The target is the HTH gntR-type domain-containing protein from Enterocloster.

Target sequence: MNENVVESIYNKMVESITNGQWAAGSKIPTENELAKTYQVSRSSVRQAISRLKALGLLESRQGSGTVIKKSGISATLSDIIPTIMFEIEDNLQIFEFHKGIQIECAKLACLRYTDEQMEQLMFHSRKMNEYYSDDNRNRAIFHDLECHKTICEMSGNLMFVRATEIIYQRLEQCFFQICATFDYKESIVFHERLIAALKDRNPIFSSSVMEAHQWDTYQKFLNISKNSHRSP

Starting minibinder: SNEIVQLFDLLRFPVMMRAKGKLSKKTTLKAIKKTIVQGKANGAEKGAERLQKIADAVEADKLTQDNVDEMDQISDDVDKELQ

A model of the two together, with the target as the first chain:
């Protein structure tokens, strides 16, 4: 009963935001004013406001009341991705998501990277090779992952950067297991080829090299997933 | 890249996972509903209306493979809508 009232108010407030009645960056009416307008309790209004804050559409500002946020897309993504990652038990499905992001990042990075970002990528690639040569797999893997994060940064898409960070928190142990089980040299070769492709500024070539790399890693992950089970 | 198009694109994964029974109805609906609000706020009104039909199918336990396949078209149409 109270939930139906809160849902109704929520929908009315969403309409006011989306139709421009309440402009981005402006203050919404007070809880008392909204309670009068909608003919509901202040408690119901507060609950609807709380839902809109959780969706990243509103924020409370000290001394200024509740305002409409200019953009809630980043907050929306930051909430959605972790929730999905924690519910999905199958790491193979998470890796498929990661693979798709990485391919698109390589394509965009090819068009958008700066010289500083390329130097950062080349630094991590060199350190990766150095630590592999010293049989220091943990440090080689760290720089491998930093290469992939740098490529996402080079894409200029903050959503891909955030998604990749969350995915790596989930998949870090899988990447260590792949590196422990399979020869790491192929990954080094793929990263060298990717850097060359990015320098060529050819987006199709860059995304194709990343796709080949991700396909190889995916097959290794699929092999580990088929052989790997949680102990009862 | 348009941020709202990227958000719609990311929805394919949770909708697909829901169709496979690997994501809860609650989490799937939360993701969809948040994207609808962002779509309306960012000029993707038609995309948001189509996504509402996906949400209705999830709510009613009537999500189909055709609905999952439609997600690709919704993302493409949002891209066109915003150009």
């Amino acid at each position: 009963m109270n939930e139906n009232v809160v849902e109704s108010i929520y929908n009315k407030m969403v309409e006011s935001i989306t139709n421009g009645q309440w402009a981005a960056g402006s203050k919404i009416p007070t809880e008392n004013e909204l309670a009068k307008t909608y003919q509901v309790s202040r408690s119901s209004v507060r609950q609807a406001i709380s839902r809109l804050k959780a969706l990243g559409l509103l924020e409370s500002r000290q001394g200024s009341g509740t305002v409409i946020k200019k953009s809630g897309i980043s907050a929306t993504l930051s909430d959605i991705i972790p929730t999905i990652m924690f519910e999905i038990e199958d790491n193979l499905q998470i890796f498929e998501f990661h693979k798709g992001i990485q391919i698109e990042c390589a394509k965009l990075a090819c068009l958008r990277y700066t010289d500083e970002q390329m130097e950062q990528l080349m630094f991590h690639s060199r350190k990766m090779n150095e630590y592999y040569s010293d049989d220091n797999r943990n440090r080689a893997i760290f720089h491998d992952l930093e290469c992939h994060k740098t490529i996402c940064e080079m894409s200029g898409n903050l959503m891909f950067v955030r998604a990749t960070e969350i995915i790596y928190q989930r998949l870090e142990q899988c990447f260590f297991q792949i590196c422990a089980t399979f020869d790491y040299k192929e990954s080094i070769v793929f990263h060298e080829r990717l850097i060359a492709a990015l320098k060529d500024r050819n987006p199709i070539f860059s995304s194709s090299v990343m796709e080949a790399h991700q396909w190889d890693t995916y097959q290794k992950f699929l092999n580990i997933s088929k052989n790997s089970h949680r102990s009862p | 890249s348009n941020e709202i198009v990227q958000l719609f694109d990311l929805l394919r994964f949770p909708v697909m996972m829901r169709a496979k029974g690997k994501l809860s109805k609650k989490t799937t609906l939360k993701a969809i509903k948040k994207t609808i609000v962002q779509g309306k706020a960012n000029g993707a009104e038609k995309g948001a209306e189509r996504l509402q039909k996906i949400a209705d199918a999830v709510e009613a336990d009537k999500l189909t493979q055709d609905n999952v396949d439609e997600m690709d078209q919704i993302s493409d149409d949002v891209d066109k809508e915003l150009q």

All structures and outcomes here are computed by comparing predicted interfaces, and none is measured.

The first candidate is V37Y, and predicted binding is reduced. In the parent, V37 sits on the binder's second helix against the target's V14 and L57. With tyrosine there, the model finds no reliable way to dock the binder, perhaps because the ring is too large for a spot that suits valine.

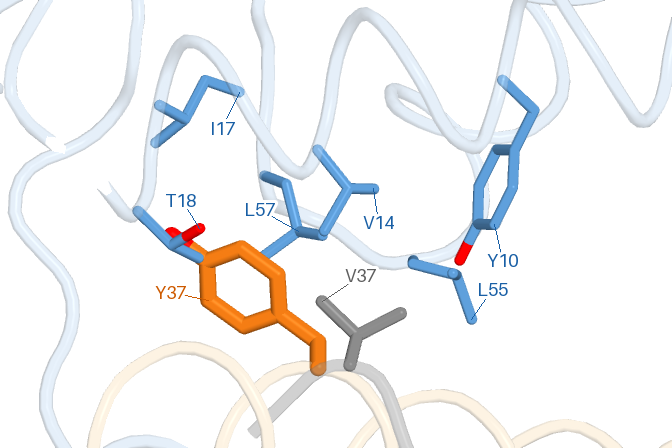
V37Y near the target's V14, L55 and L57, with the old side chain in gray, the new one in orange and target residues in blue. Each close-up shows one of several predicted models, with close polar atoms joined by dashes; the text goes by what most predictions agree on, which may be fewer bonds.

L7E/K20I/K40M comes out far behind in the prediction, with no dependable binding position. The parent's L7 rests on the target's I73 and T76, K20 only grazes Q93, and K40 leans on T18. Putting a charge into L7's greasy contact is a plausible culprit, but the three changes cannot be separated.

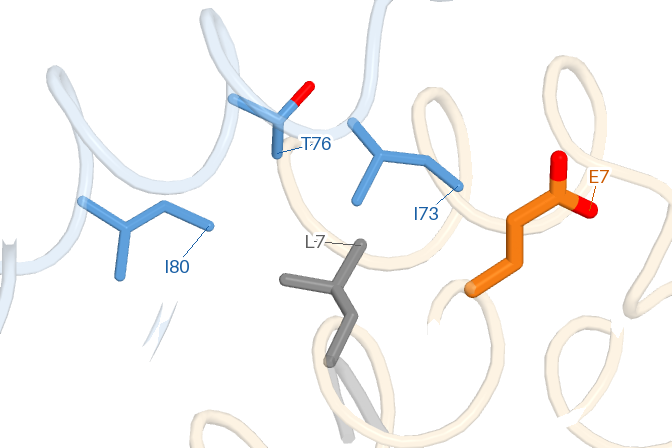
L7E, overlaid on the parent's pose, beside the target's I73, T76 and I80.

V37E brings a large predicted loss, and its placement is uncertain. A carboxylate would find nothing to pair with on the target's V14 and L57. Taken with the tyrosine result, this suggests that the site prefers a compact, nonpolar side chain.

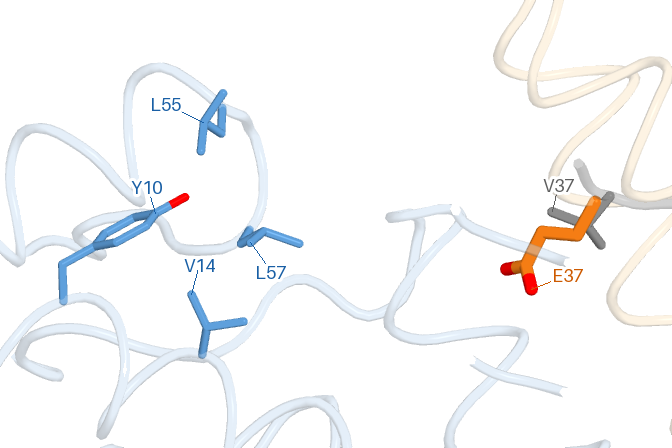
V37E with the target's Y10, V14, L55 and L57.

With Q65E, predicted binding is essentially unchanged. Neither glutamine nor glutamate at this spot on the binder's fourth helix keeps steady contact with the target. Elsewhere, the binder's Q6 gains a hydrogen bond to the target's N157, while L23 slips off I88. The starting design remains the parent.

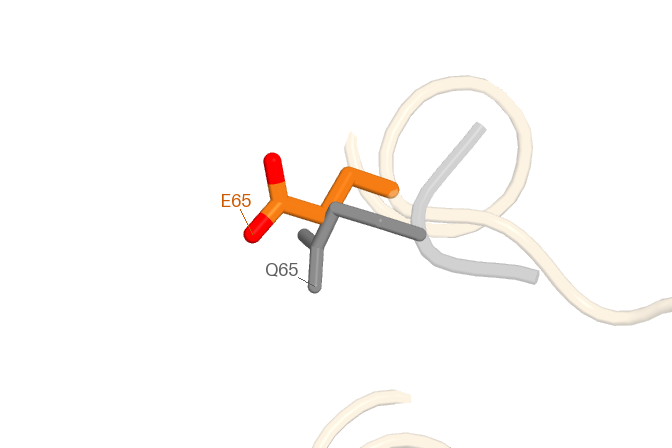
Q65E, with no target residue near enough to draw.

L10V/K30T/N42D is expected to reduce affinity sharply. The binder's L10 lies against the target's L77 and F97, K30 forms a salt bridge with D79, and N42 brushes I73. The candidate has no trustworthy docked structure. Shrinking a hydrophobic anchor and removing a charge pair could both hurt, though neither is tested alone.

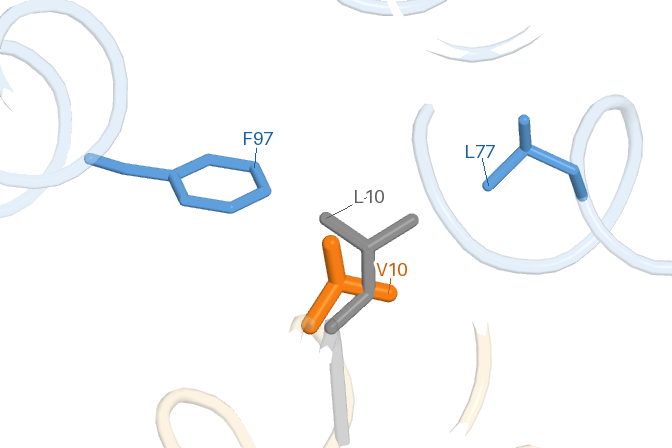
L10V, overlaid on the parent's pose, next to the target's L77 and F97.

N42T comes out behind in the prediction, and the binder no longer docks convincingly. Since N42, on the second helix, hardly reaches the target's I73, the contacts do not explain this loss.

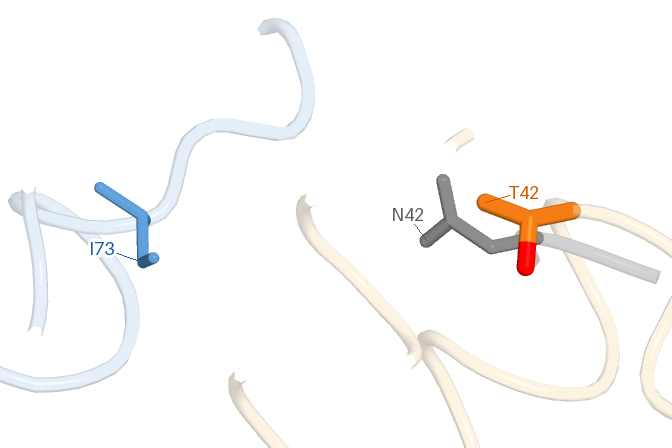
N42T beside the target's I73.

For E3V/L23I/Q38I, predicted binding is reduced and the arrangement of the complex is unclear. In the parent, E3 touches the target's I73, and the loop residue L23 covers I84, E87 and I88. Q38 lies along the target's G72, I73 and T76 and hydrogen-bonds to the backbone of I73. An isoleucine side chain cannot make that bond, which may be part of the cost.

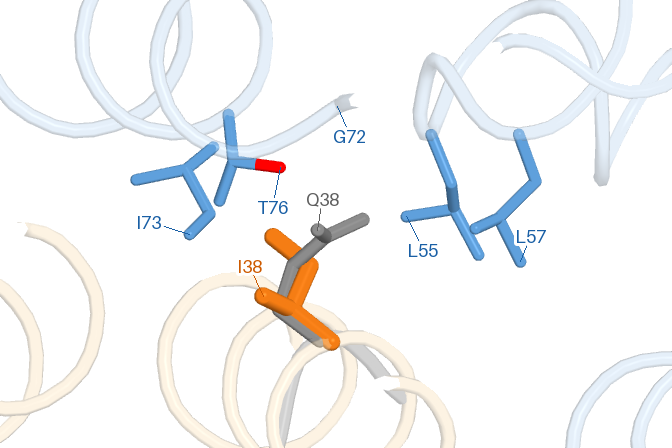
Q38I, overlaid on the parent's pose, with the target's G72, I73 and T76.

M16L finishes about level with the parent in the prediction and is not kept. Neither side chain at this first-helix position engages the target steadily. The binder's L10 picks up the target's F160 and K33 picks up L55, while K34 lets go of L55 and I80, with little net effect.

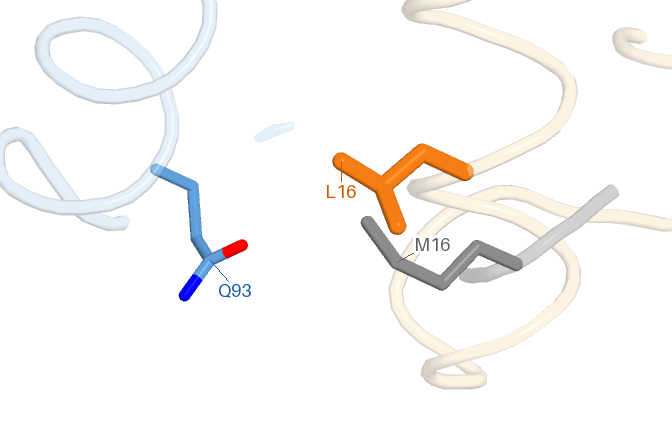
M16L near the target's Q93.

K22Y gives a predicted gain. The lysine, in the loop after the binder's first helix, formed a salt bridge with the target's D90. Tyrosine instead lies against Q93 and E96 and hydrogen-bonds to E96, so it may help by offering both a broad ring and a polar tip.

The first helix also changes its contacts: L10 adds the target's I81 and F160, and R12 meets E104, while F13 leaves I84 and I88 and M17 leaves Q93. This candidate becomes the parent.

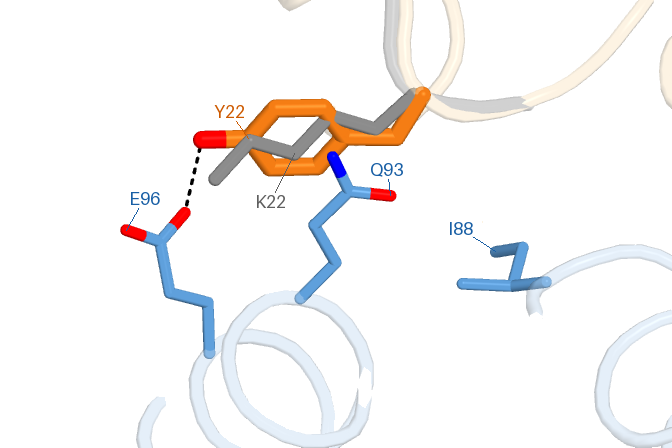
K22Y with the target's I88, Q93 and E96, the old binder overlaid on the new pose.

I4L/T27I/I32F falls far behind the new parent in the prediction, without a credible docking position. The binder's I4 had touched the target's I73, T27 had hydrogen-bonded to E87, and I32 had no lasting contact. Losing the threonine hydroxyl is one possible cause among the three changes.

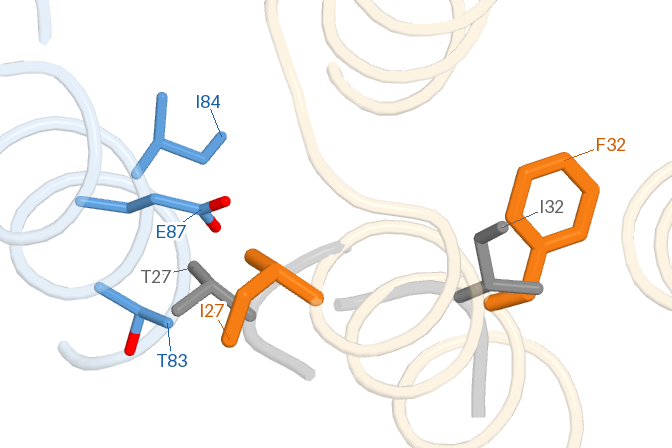
T27I and I32F with the target's T83, I84 and E87.

A31R is expected to reduce affinity greatly, and the model cannot place the binder with confidence. The small A31, on the second helix, fits against the target's I80. A long, charged arginine probably has neither room nor a partner on that hydrophobic surface.

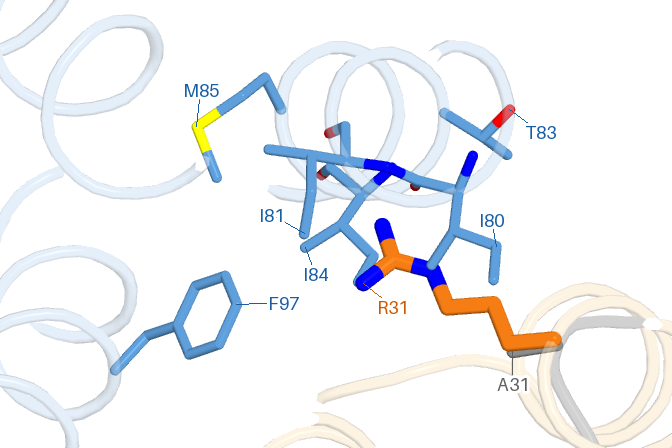
A31R, overlaid on the parent's pose, among the target's I80, I81, I84 and F97.

T27I on its own produces a large predicted loss, again with no settled complex. Isoleucine is branched like threonine but bulkier, and it lacks the hydroxyl that bonds to the target's E87, so that carboxylate may be left against a nonpolar group. This change would be enough to account for the earlier triple's result, although it does not show that I4L and I32F are harmless.

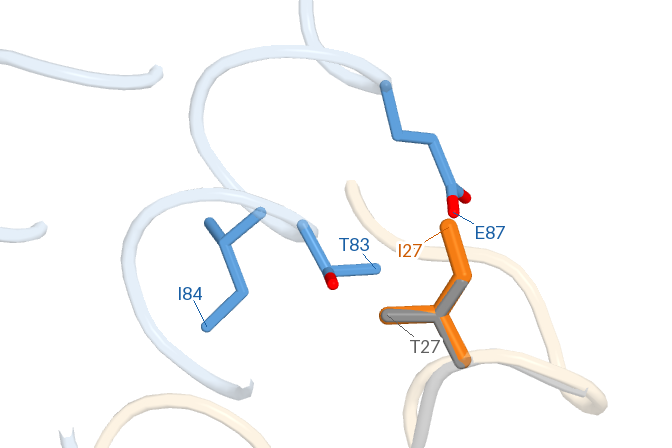
T27I, overlaid on the parent's pose, beside the target's T83, I84 and E87.

With L10F, predicted binding is greatly improved. In the current parent, L10 contacts the target's L77, I81, M159 and F160. Phenylalanine keeps the last three and trades L77 for F97. The larger ring likely fills this hydrophobic pocket better and gains from having two aromatic neighbors.

The binder's M17 also regains the target's Q93, and Q6 bonds to N157 through the backbone while losing its bond to G156. L10F is carried forward alongside K22Y.

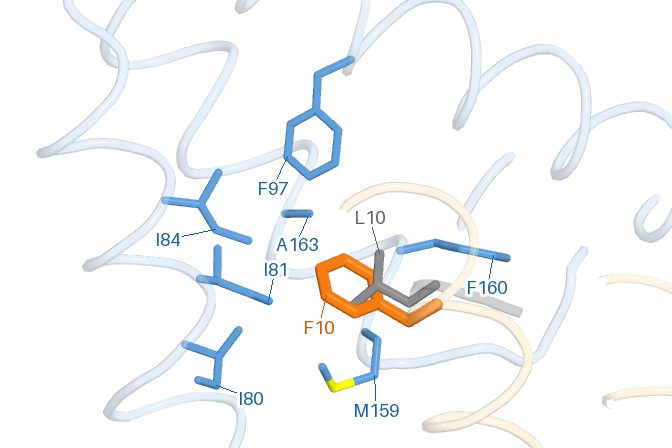
L10F among the target's I81, F97, M159 and F160.

Q6Y/L23Y/K40S leads to a steep predicted loss and leaves the binding position in doubt. The parent's Q6 touches the target's I73 and hydrogen-bonds with N157 and the backbone of L158. L23 sits on the target's I84 and I88, and K40 on T18. Two bulky rings may crowd these sites, and the shorter serine may not reach T18, but no single change can be blamed.

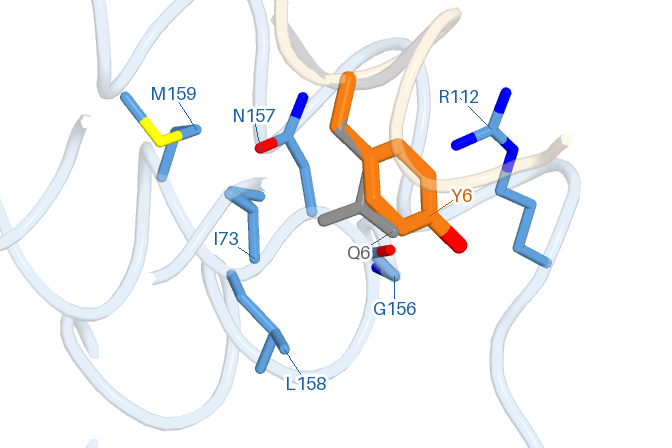
Q6Y, overlaid on the parent's pose, near the target's G156, N157 and L158.

E3L/D9E/K30S comes out ahead in the prediction and is kept. Where E3 touched only the target's I73, leucine reaches the hydrophobic cluster of L55, L57, I73 and L77. D9 had scarcely reached the target's N157 and F160, whereas glutamate, one carbon longer, forms a salt bridge with R112 and a hydrogen bond to N157. K30S gives up contact with the target's D79 and I80 altogether.

Meanwhile, the binder's F10 adds the target's I80 and I84, and Q6 recovers its bond to G156. The new contacts at positions 3 and 9 plausibly outweigh the lost one at 30, but the credit belongs to the set.

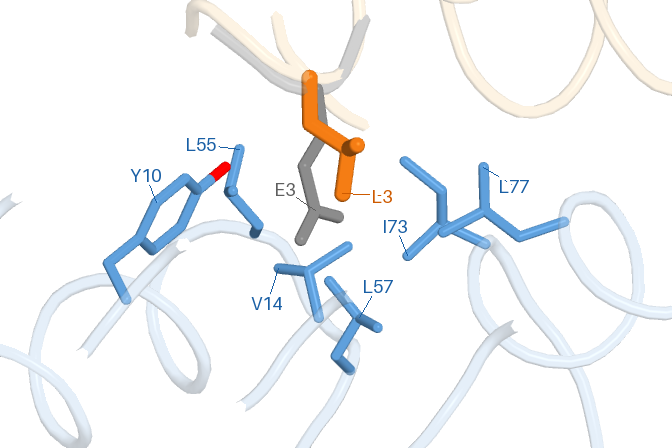
E3L with the target's L55, L57, I73 and L77, the old binder overlaid on the new pose.

The best design overall carries E3L/D9E/L10F/K22Y/K30S. It comes out far ahead of the start in the prediction, with a confidently modelled interface.

Final minibinder: SNLIVQLFEFLRFPVMMRAKGYLSKKTTLSAIKKTIVQGKANGAEKGAERLQKIADAVEADKLTQDNVDEMDQISDDVDKELQ

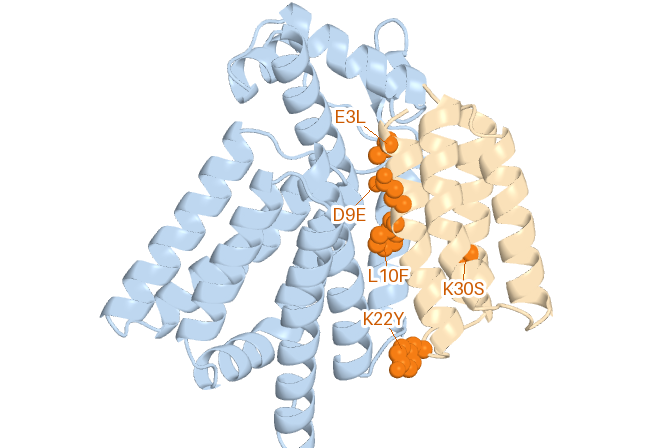
The whole final complex, with the target in pale blue, the binder in pale orange and the side chains that differ from the start as orange spheres.

For this target, the predictions favor a first helix with a strong hydrophobic face. An aromatic ring at binder position 10 sits among the target's I80, I81, I84, F97, M159 and F160, with F13 beside it on F97, I101 and F160. Leucines at positions 3 and 7 cover the target's I73 and L77.

Around that core, the favored design supplies matched polar partners. The binder's Q6 bonds to the target's loop around N157, E9 pairs with R112, R12 with E104, and K34 with D79. The binder's Y22 and K20 meet E96, S24 and T27 bond to E87, and Q38 bonds to the backbone of I73.

The predictions argue against replacing the hydroxyl at binder position 27 with a nonpolar group, and against bulky or charged replacements for A31 and V37. Threonine at 42 is also disfavored, for unclear reasons. Positions 16 and 65 tolerate the conservative changes tried, and the salt bridges from K22 and K30 appear expendable when other contacts take their place.